# Designing a minibinder for HypA

The target is the hydrogenase maturation factor HypA from Actinomycetes.

Target sequence: MHELSLCTSVAEIVTRHAAGRHVVAVHLQVGQLRHVVPETLTFCWEIATRQTPLAEATLDIDHVPVRIECRTCQAHHILDTPLLHCPTCAGHDLHLVTGQELHVTSIEVDDTPTPPDHPAAQPQE

Starting binder: RRPYNLEIIFRPRENSGRERIEFISAESKEELEYKAEQIKAQLEKEGYDRVQEKPLEEPFEIHV

Predicted starting complex, target first:
């Protein structure tokens, strides 16, 4: 998986949901199991958005830890490393609760129109 | 993939000319409502007013 392709996909979906408004911040939730480095993702964001309407938008990354629920004892555990059994009861009936997230949770836009970039298809006001 | 998707638009009371758009996805209507209430409570505490809610017509899934 490539951090740059992730940033390109994020930029595409953000552009659609912004509906031509000027985006100032993008909030991305990334689970620990996605195995991405936040610093690399931020670097790739700058590359992917350069010379686009998103060039000034910050990418704010919420790194979500792995959380499991043991269905045997209903305990919740936050894991730094992969485990195959419940630390409380040694059971193996584990349900992943968090750690696989990869989505935009929110964006912030301002009311000003997107600055002139390449709006060649439509007349201006 | 997830059948329940919602977009909630908030505007700060300080009138900065800014909007915050929250995107919520859930596997059930109950989960969607829970997440929506949590976000509303959080942002109202931070000085935002809810402006609009609408179904999210486009999936916002990120494919790699």
């Amino acid at each position: 998986m490539h951090e740059l392709s992730l940033c390109t996909s994020v930029a595409e979906i953000v552009t659609r949901h912004a509906a031509g408004r000027h985006v100032v911040a993008v909030h991305l939730q990334v689970g620990q199991l996605r195995h991405v480095v936040p610093e690399t993702l931020t670097f790739c964001w700058e590359i992917a958005t350069r010379q686009t309407p998103l060039a000034e938008a910050t990418l704010d990354i919420d790194h979500v830890p792995v959380r499991i629920e043991c269905r045997t004892c209903q305990a919740h555990h936050i894991l730094d490393t992969p485990l195959l059994h419940c630390p409380t009861c040694a059971g193996h009936d584990l349900h992943l609760v968090t750690g696989q997230e990869l989505h935009v949770t929110s964006i912030e836009v301002d009311d000003t129109p997107t600055p002139p970039d390449h709006p060649a298809a439509q007349p201006q006001e | 993939r997830r059948p329940y998707n919602l977009e909630i638009i908030f505007r700060p009371r300080e009138n900065s000319g800014r909007e915050r758009i929250e995107f919520i996805s859930a596997e059930s209507k109950e989960e969607l409502e829970y997440k929506a209430e949590q976000i509303k409570a959080q942002l109202e505490k931070e000085g935002y007013d809810r402006v609009q809610e609408k179904p999210l017509e486009e999936p916002f899934e990120i494919h790699v």

All structures and effects on binding described here are computed predictions, not measurements.

## The binder's second strand and its surroundings

Problem: What do E7->F, E19->A, R20->A and E58->T do together to the starting binder?

Solution: Predicted binding is greatly reduced, and the mutant cannot be placed on the target with confidence. In the starting binder, E19 pairs its backbone with target V109, R20 rests against target E108, and E58 forms a salt bridge with target R16. E7 has no lasting contact. Lost side-chain contacts or a disturbed fold could be responsible, but no single substitution can be blamed.

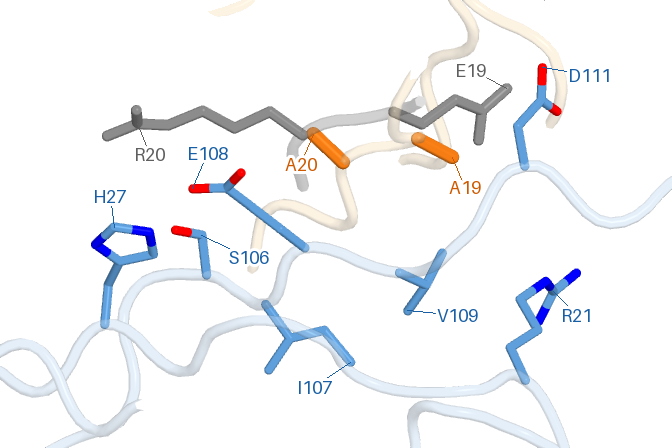
Binder E19->A and R20->A near target E108, V109 and D111, with old side chains gray, new ones orange and target residues blue. The close-ups each come from a single predicted structure, whose polar contacts are dashed; the description keeps to bonds found in a majority of the models.

Problem: How does G17->N, in the loop before the second strand, compare with the starting binder?

Solution: Predicted binding is unchanged. Both glycine and asparagine make a backbone hydrogen bond with target D111, so the new side chain appears to add little.

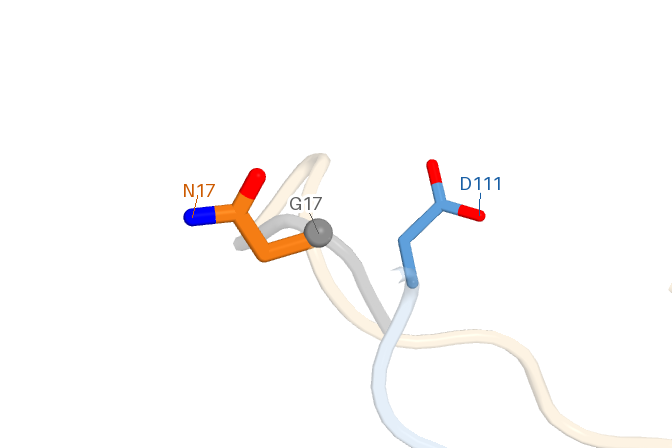
Binder G17->N beside target D111.

Problem: What follows from combining G17->S, E19->L, F23->Y and I62->V?

Solution: The mutant scores level with the starting binder. Binder S17 keeps the bond to target D111, while L19 removes a negative charge near that residue and lies against it and target V109. Binder Y23 retains most of the phenylalanine's contacts, trading target V104 for T105. Binder V62 still meets target V10 and L102 but misses H103. Small gains and losses may cancel.

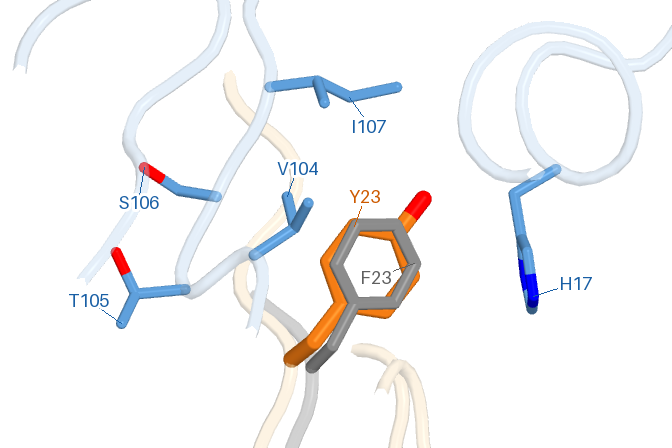
Binder F23->Y with target H17 and V104 to I107.

Problem: Does V64->Q, at the tip of the binder's tail, alter the prediction?

Solution: Predicted affinity holds steady. The valine touches target L6, whereas the glutamine touches target H2, and binder H63 loses its backbone hydrogen bond to target S9. The tip seems able to shift at little cost.

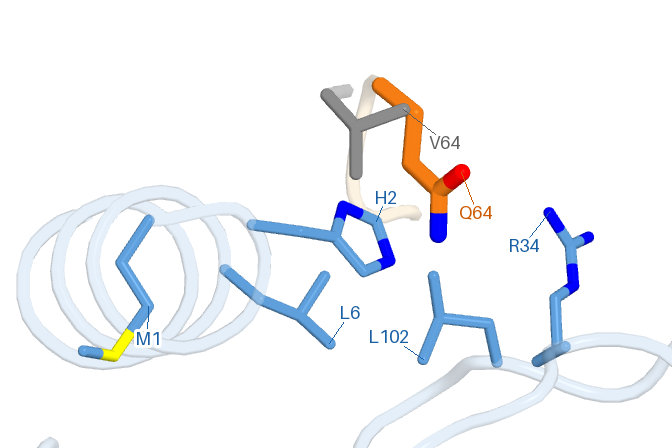
Binder V64->Q near target H2, L6 and L102.

Problem: What is the effect of F23->R in the second strand?

Solution: This mutant is expected to be a much weaker binder. F23 lies against target H17, V104, S106 and I107, bridging a helix and a strand. Arginine keeps the backbone bond to target T105 and hydrogen-bonds to target H17, but gives up the other contacts. The salt bridge from binder E58 to target R16 also goes. A flexible, charged side chain is probably a poor replacement for a ring on this partly hydrophobic patch.

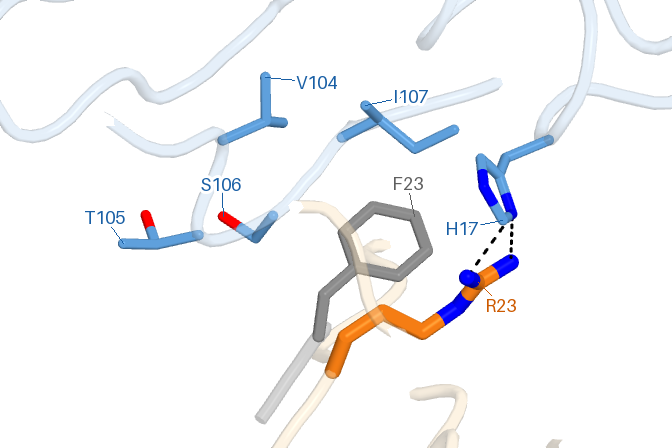
Binder F23->R with target H17, V104, T105 and I107.

Problem: How do G17->D, E19->Q, R20->I and F60->R fare together?

Solution: Predicted affinity falls, so the starting binder remains the running best. Binder Q19 gains hydrogen bonds to target R21 and D111, but binder D17 brings a like charge close to D111, and I20 only grazes target E108. In the tail, F60 covers target I13, H17 and V104, while arginine reaches only H17. Repulsion and lost hydrophobic contact may both contribute.

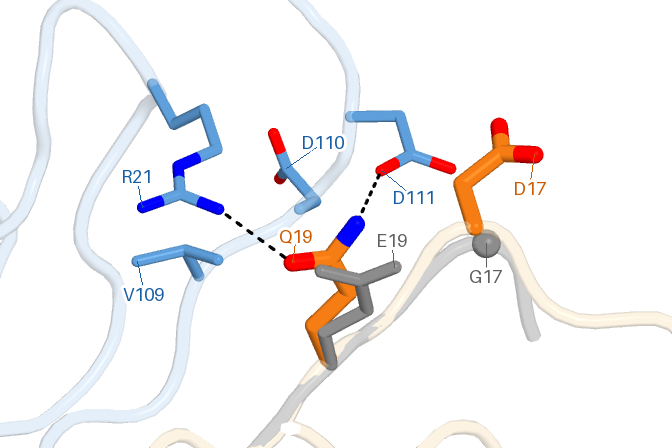
Binder E19->Q and G17->D near target R21, V109 and D111.

## The tail loop and the strand beside it

Problem: What happens with F60->M in the tail?

Solution: Predicted binding is improved, and this mutant becomes the running best. Methionine keeps the contacts with target I13, H17 and V104 and adds a backbone hydrogen bond to V104. Binder E61 now meets target H103, and binder I62 leaves H103 and gains target L6 and S9, although binder H63 loses its bond to S9. A flexible hydrophobic side chain may let the tail settle closer to the target's strand.

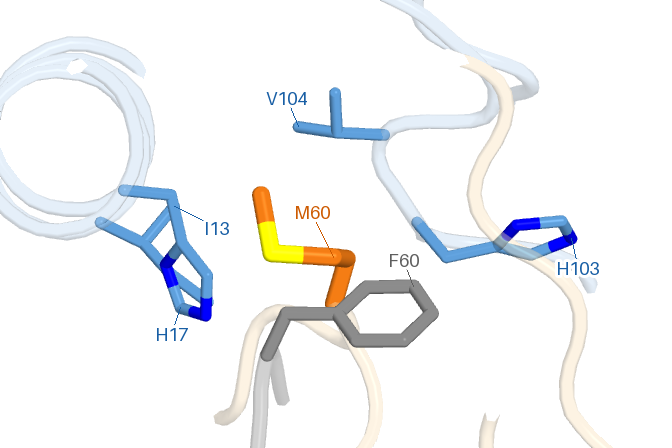
Binder F60->M among target I13, H17, H103 and V104.

Problem: With M60 in place, what does E19->L do alone?

Solution: The mutant ties with the running best. Leucine preserves the backbone bond to target V109, touches V109 and D111, and removes the like charge near D111. These changes look helpful, but the contacts do not explain why they bring no gain.

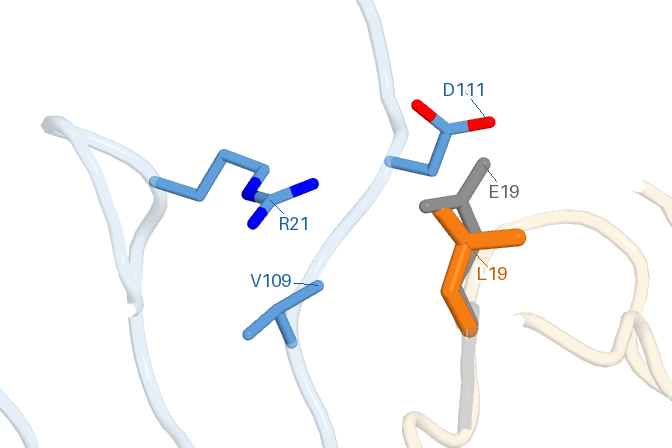
Binder E19->L near target R21, V109 and D111.

Problem: How does I62->V in the tail compare?

Solution: Predicted binding is about the same. Valine no longer reaches target L6, but keeps target S9, V10 and L102, including the backbone bond to L102. The smaller branched side chain apparently fills enough of this site.

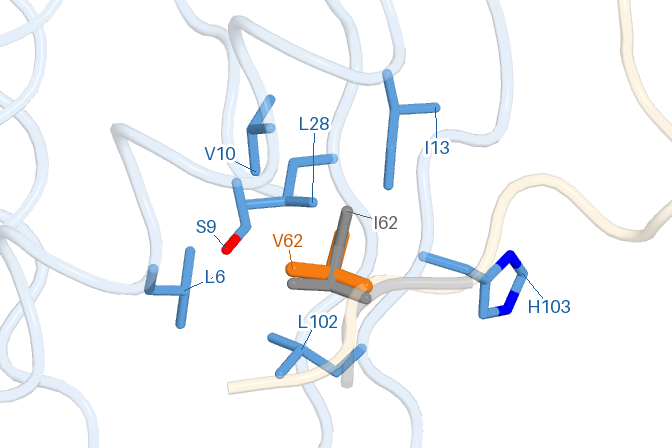
Binder I62->V among target L6, S9, V10 and L102.

Problem: What comes of G17->S, E19->K, F23->Y and E61->P together?

Solution: The mutant scores below the running best. Binder K19 gains a salt bridge to target D111 and binder S17 touches target T112, but binder Y23 loses target V104. Binder P61 loses the glutamate's contact with target H103, M60 its backbone bond to target V104, and I62 its contact with target L6. Proline restricts the backbone and may unseat the tail, though it is not tested alone.

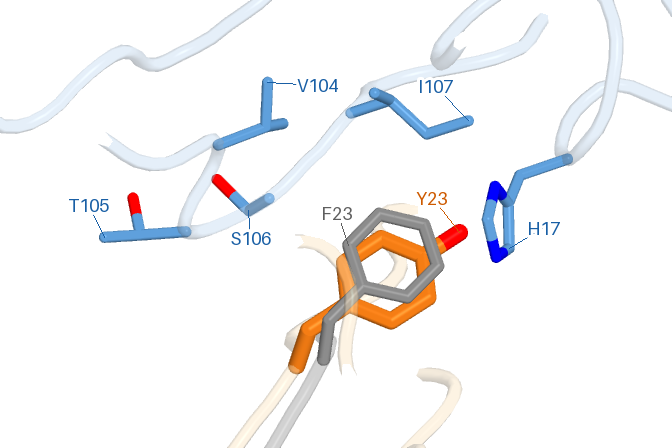
Binder F23->Y with target H17 and V104 to I107.

Problem: What is the result of I21->H, L56->V, E58->D and I62->K?

Solution: Predicted binding is reduced. In the strand, binder H21 stays paired with target I107 but loses the isoleucine's contact with target V109. In the tail, V56 gives up a faint contact with target H17, the shorter D58 loses the salt bridge to target R16, and K62 leaves the site around target V10 and L102. Binder H63 and V64 find new contacts, which seem not to repay these losses.

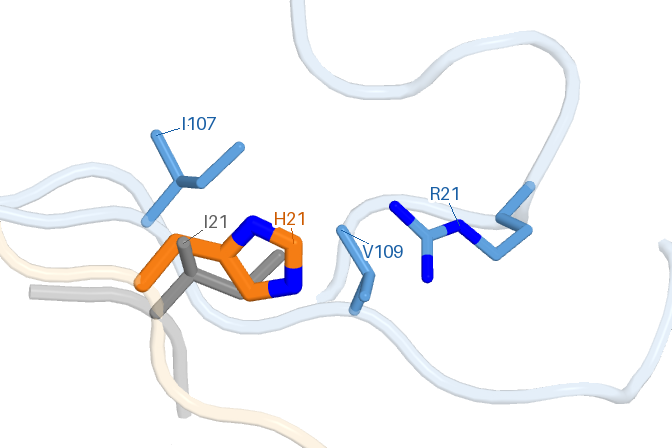
Binder I21->H near target R21, I107 and V109.

Problem: How does the combination E19->L, Q52->G, E57->P and V64->Q fare?

Solution: Predicted affinity rises, and all four substitutions join M60 in the new running best. Binder L19 lies against target V109 and removes the like charge near target D111. Binder Q64 keeps the contact with target L6 and adds a hydrogen bond to target S9. Binder P57 brushes target H17, while position 52, in the third strand, has no lasting contact either way. E19->L and V64->Q were each neutral alone, so the gain cannot be assigned to one substitution.

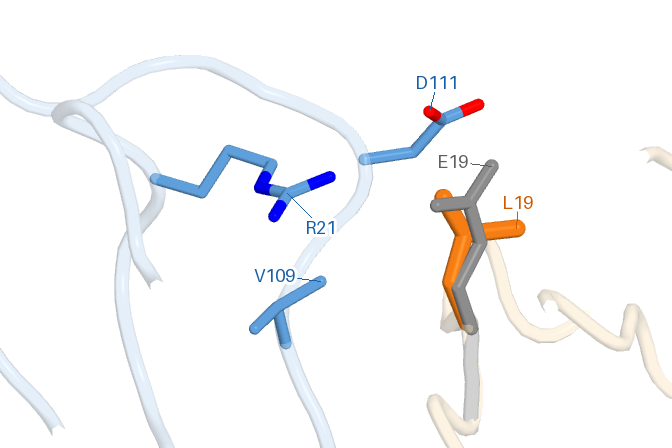
Binder E19->L beside target R21, V109 and D111.

Problem: On this background, what do R18->K, E22->T, M60->R and Q64->V do?

Solution: A weaker binder is expected. Binder K18 keeps the salt bridge to target D110 but loses target V24 and E108, and binder T22 only skims target S106. Binder R60 has none of methionine's contacts with target I13, H17 and V104. Binder V64 trades the bond to target S9 for contacts with target V10 and L102. Both mutants carrying R60 score lower, which suggests that a charge is unsuitable there, though each has other substitutions.

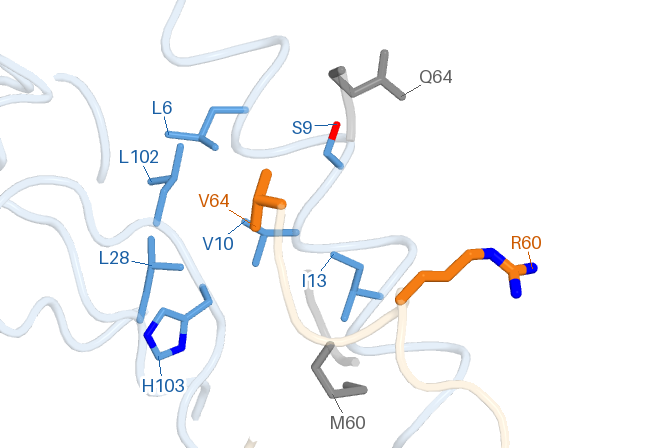
Binder Q64->V and M60->R near target L6, V10, I13 and L102, with the old binder overlaid on the new pose.

## The binder's amino terminus, helix and third strand

Problem: What is the outcome of R2->S, E44->D, R50->F and P57->E?

Solution: Predicted binding is unchanged. Binder positions 2, 44 and 50 have no persistent target contact before or after. Restoring E57 removes a light touch on target H17, and binder E61 loses target H103. The proline therefore seems dispensable, at least in this combination.

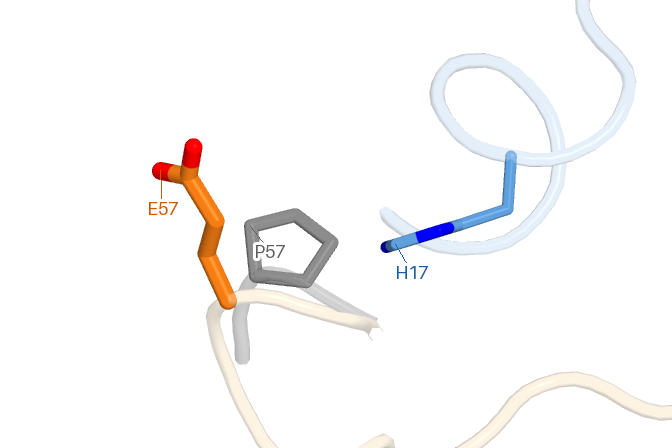
Binder P57->E near target H17.

Problem: Does R1->G, at the binder's amino terminus, make a difference?

Solution: The mutant scores about the same as the running best. Neither side chain engages the target. Elsewhere, binder L56 settles against target H17 and binder Q64 against target L102, with no evident benefit.

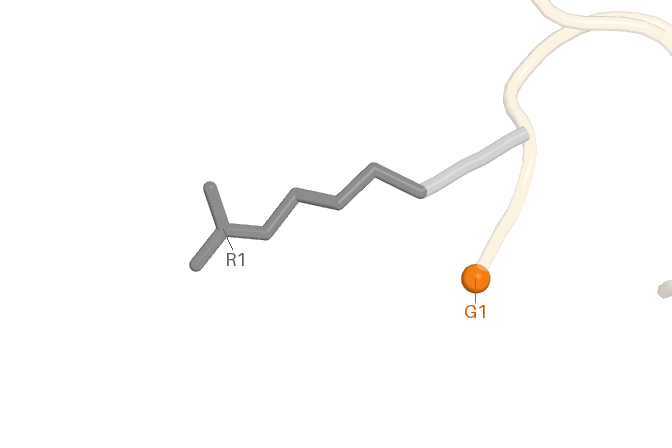
Binder R1->G, with no target residue close enough to draw.

Problem: What does the charge reversal E30->K in the binder's helix do?

Solution: Predicted affinity neither rises nor falls. Neither residue holds a contact with the target, which probably explains why the charge matters so little.

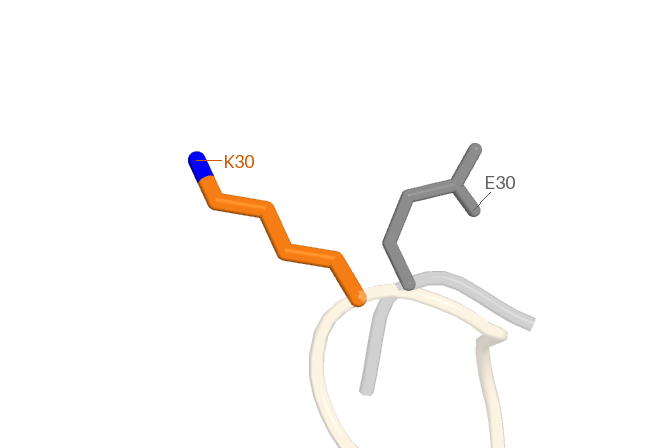
Binder E30->K, with no target residue near enough to show.

## The tail between the target's helix and strand

Problem: How do R20->N, L56->M, M60->V and E61->L compare with the running best?

Solution: Predicted binding is reduced. Binder N20 loses the arginine's contact with target E108, and binder M56, like leucine, only brushes target H17. Binder V60 still meets target H17 and V104 but loses I13 and the backbone bond to V104. Binder L61 loses target H103. Hydrophobicity alone may not suffice at position 60, where reach could also matter, but the effects cannot be separated.

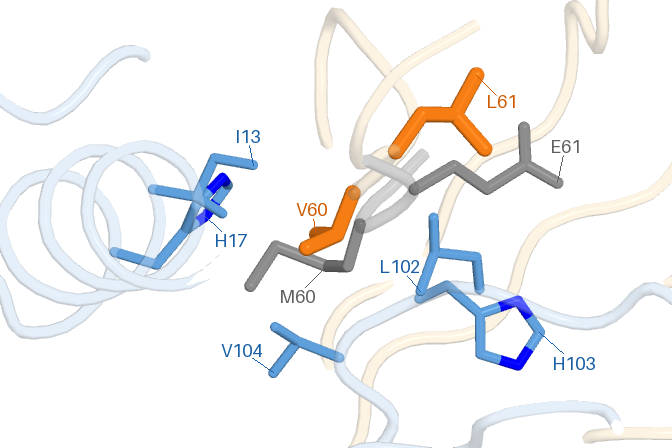
Binder M60->V and E61->L near target I13, H17, H103 and V104.

Problem: What is the effect of I62->R in the tail?

Solution: Predicted affinity falls sharply. Binder I62 nestles among target L6, S9, V10 and L102 and bonds to the L102 backbone, whereas arginine keeps no stable contact. Lysine also left this site, while valine stayed, so the site appears to need a nonpolar side chain.

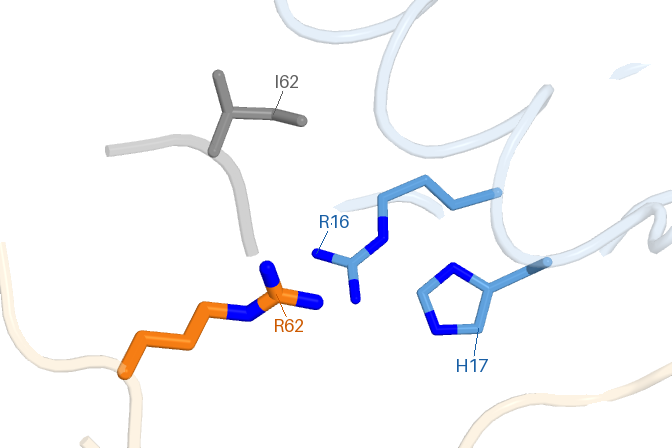
Binder I62->R near target R16 and H17, with the old binder overlaid on the new pose.

## What HypA wants from a binder

The overall best design carries E19->L, Q52->G, E57->P, F60->M and V64->Q. It scores far above the starting binder, and its interface is predicted with confidence.

Final binder: RRPYNLEIIFRPRENSGRLRIEFISAESKEELEYKAEQIKAQLEKEGYDRVGEKPLPEPMEIHQ

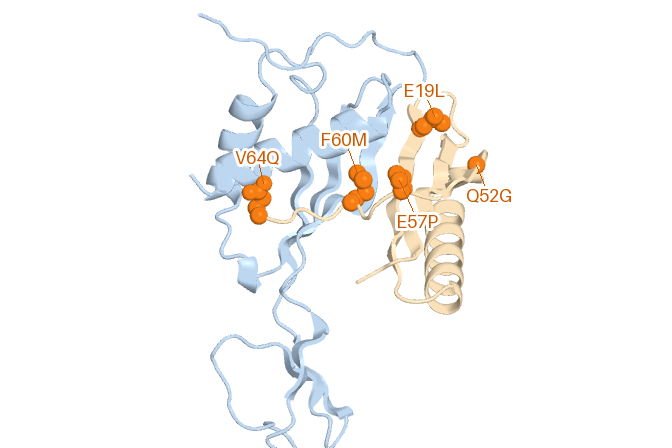
The final complex, with the target pale blue, the binder pale orange and side chains that differ from the start as orange spheres.

The predictions favor a binder that extends the target's sheet, with binder positions 19, 21 and 23 pairing with target V109, I107 and T105. They favor an aromatic ring at 23 and probably a hydrophobic side chain such as isoleucine at 21. Positions 17 and 19 are more tolerant.

In the tail, they favor methionine at 60, against target I13, H17 and V104, and isoleucine or valine at 62, against target V10 and L102. Both positions also bond to the target's backbone. Around these anchors, the best design has salt bridges from binder R11, R18 and E58 to target D111, D110 and R16, respectively, though none is tested alone.

The clearest thing to avoid is arginine at binder position 23 or 62. Evidence from combined substitutions also argues against arginine or valine at 60, lysine at 62, proline at 61, and shorter side chains at 20 and 58.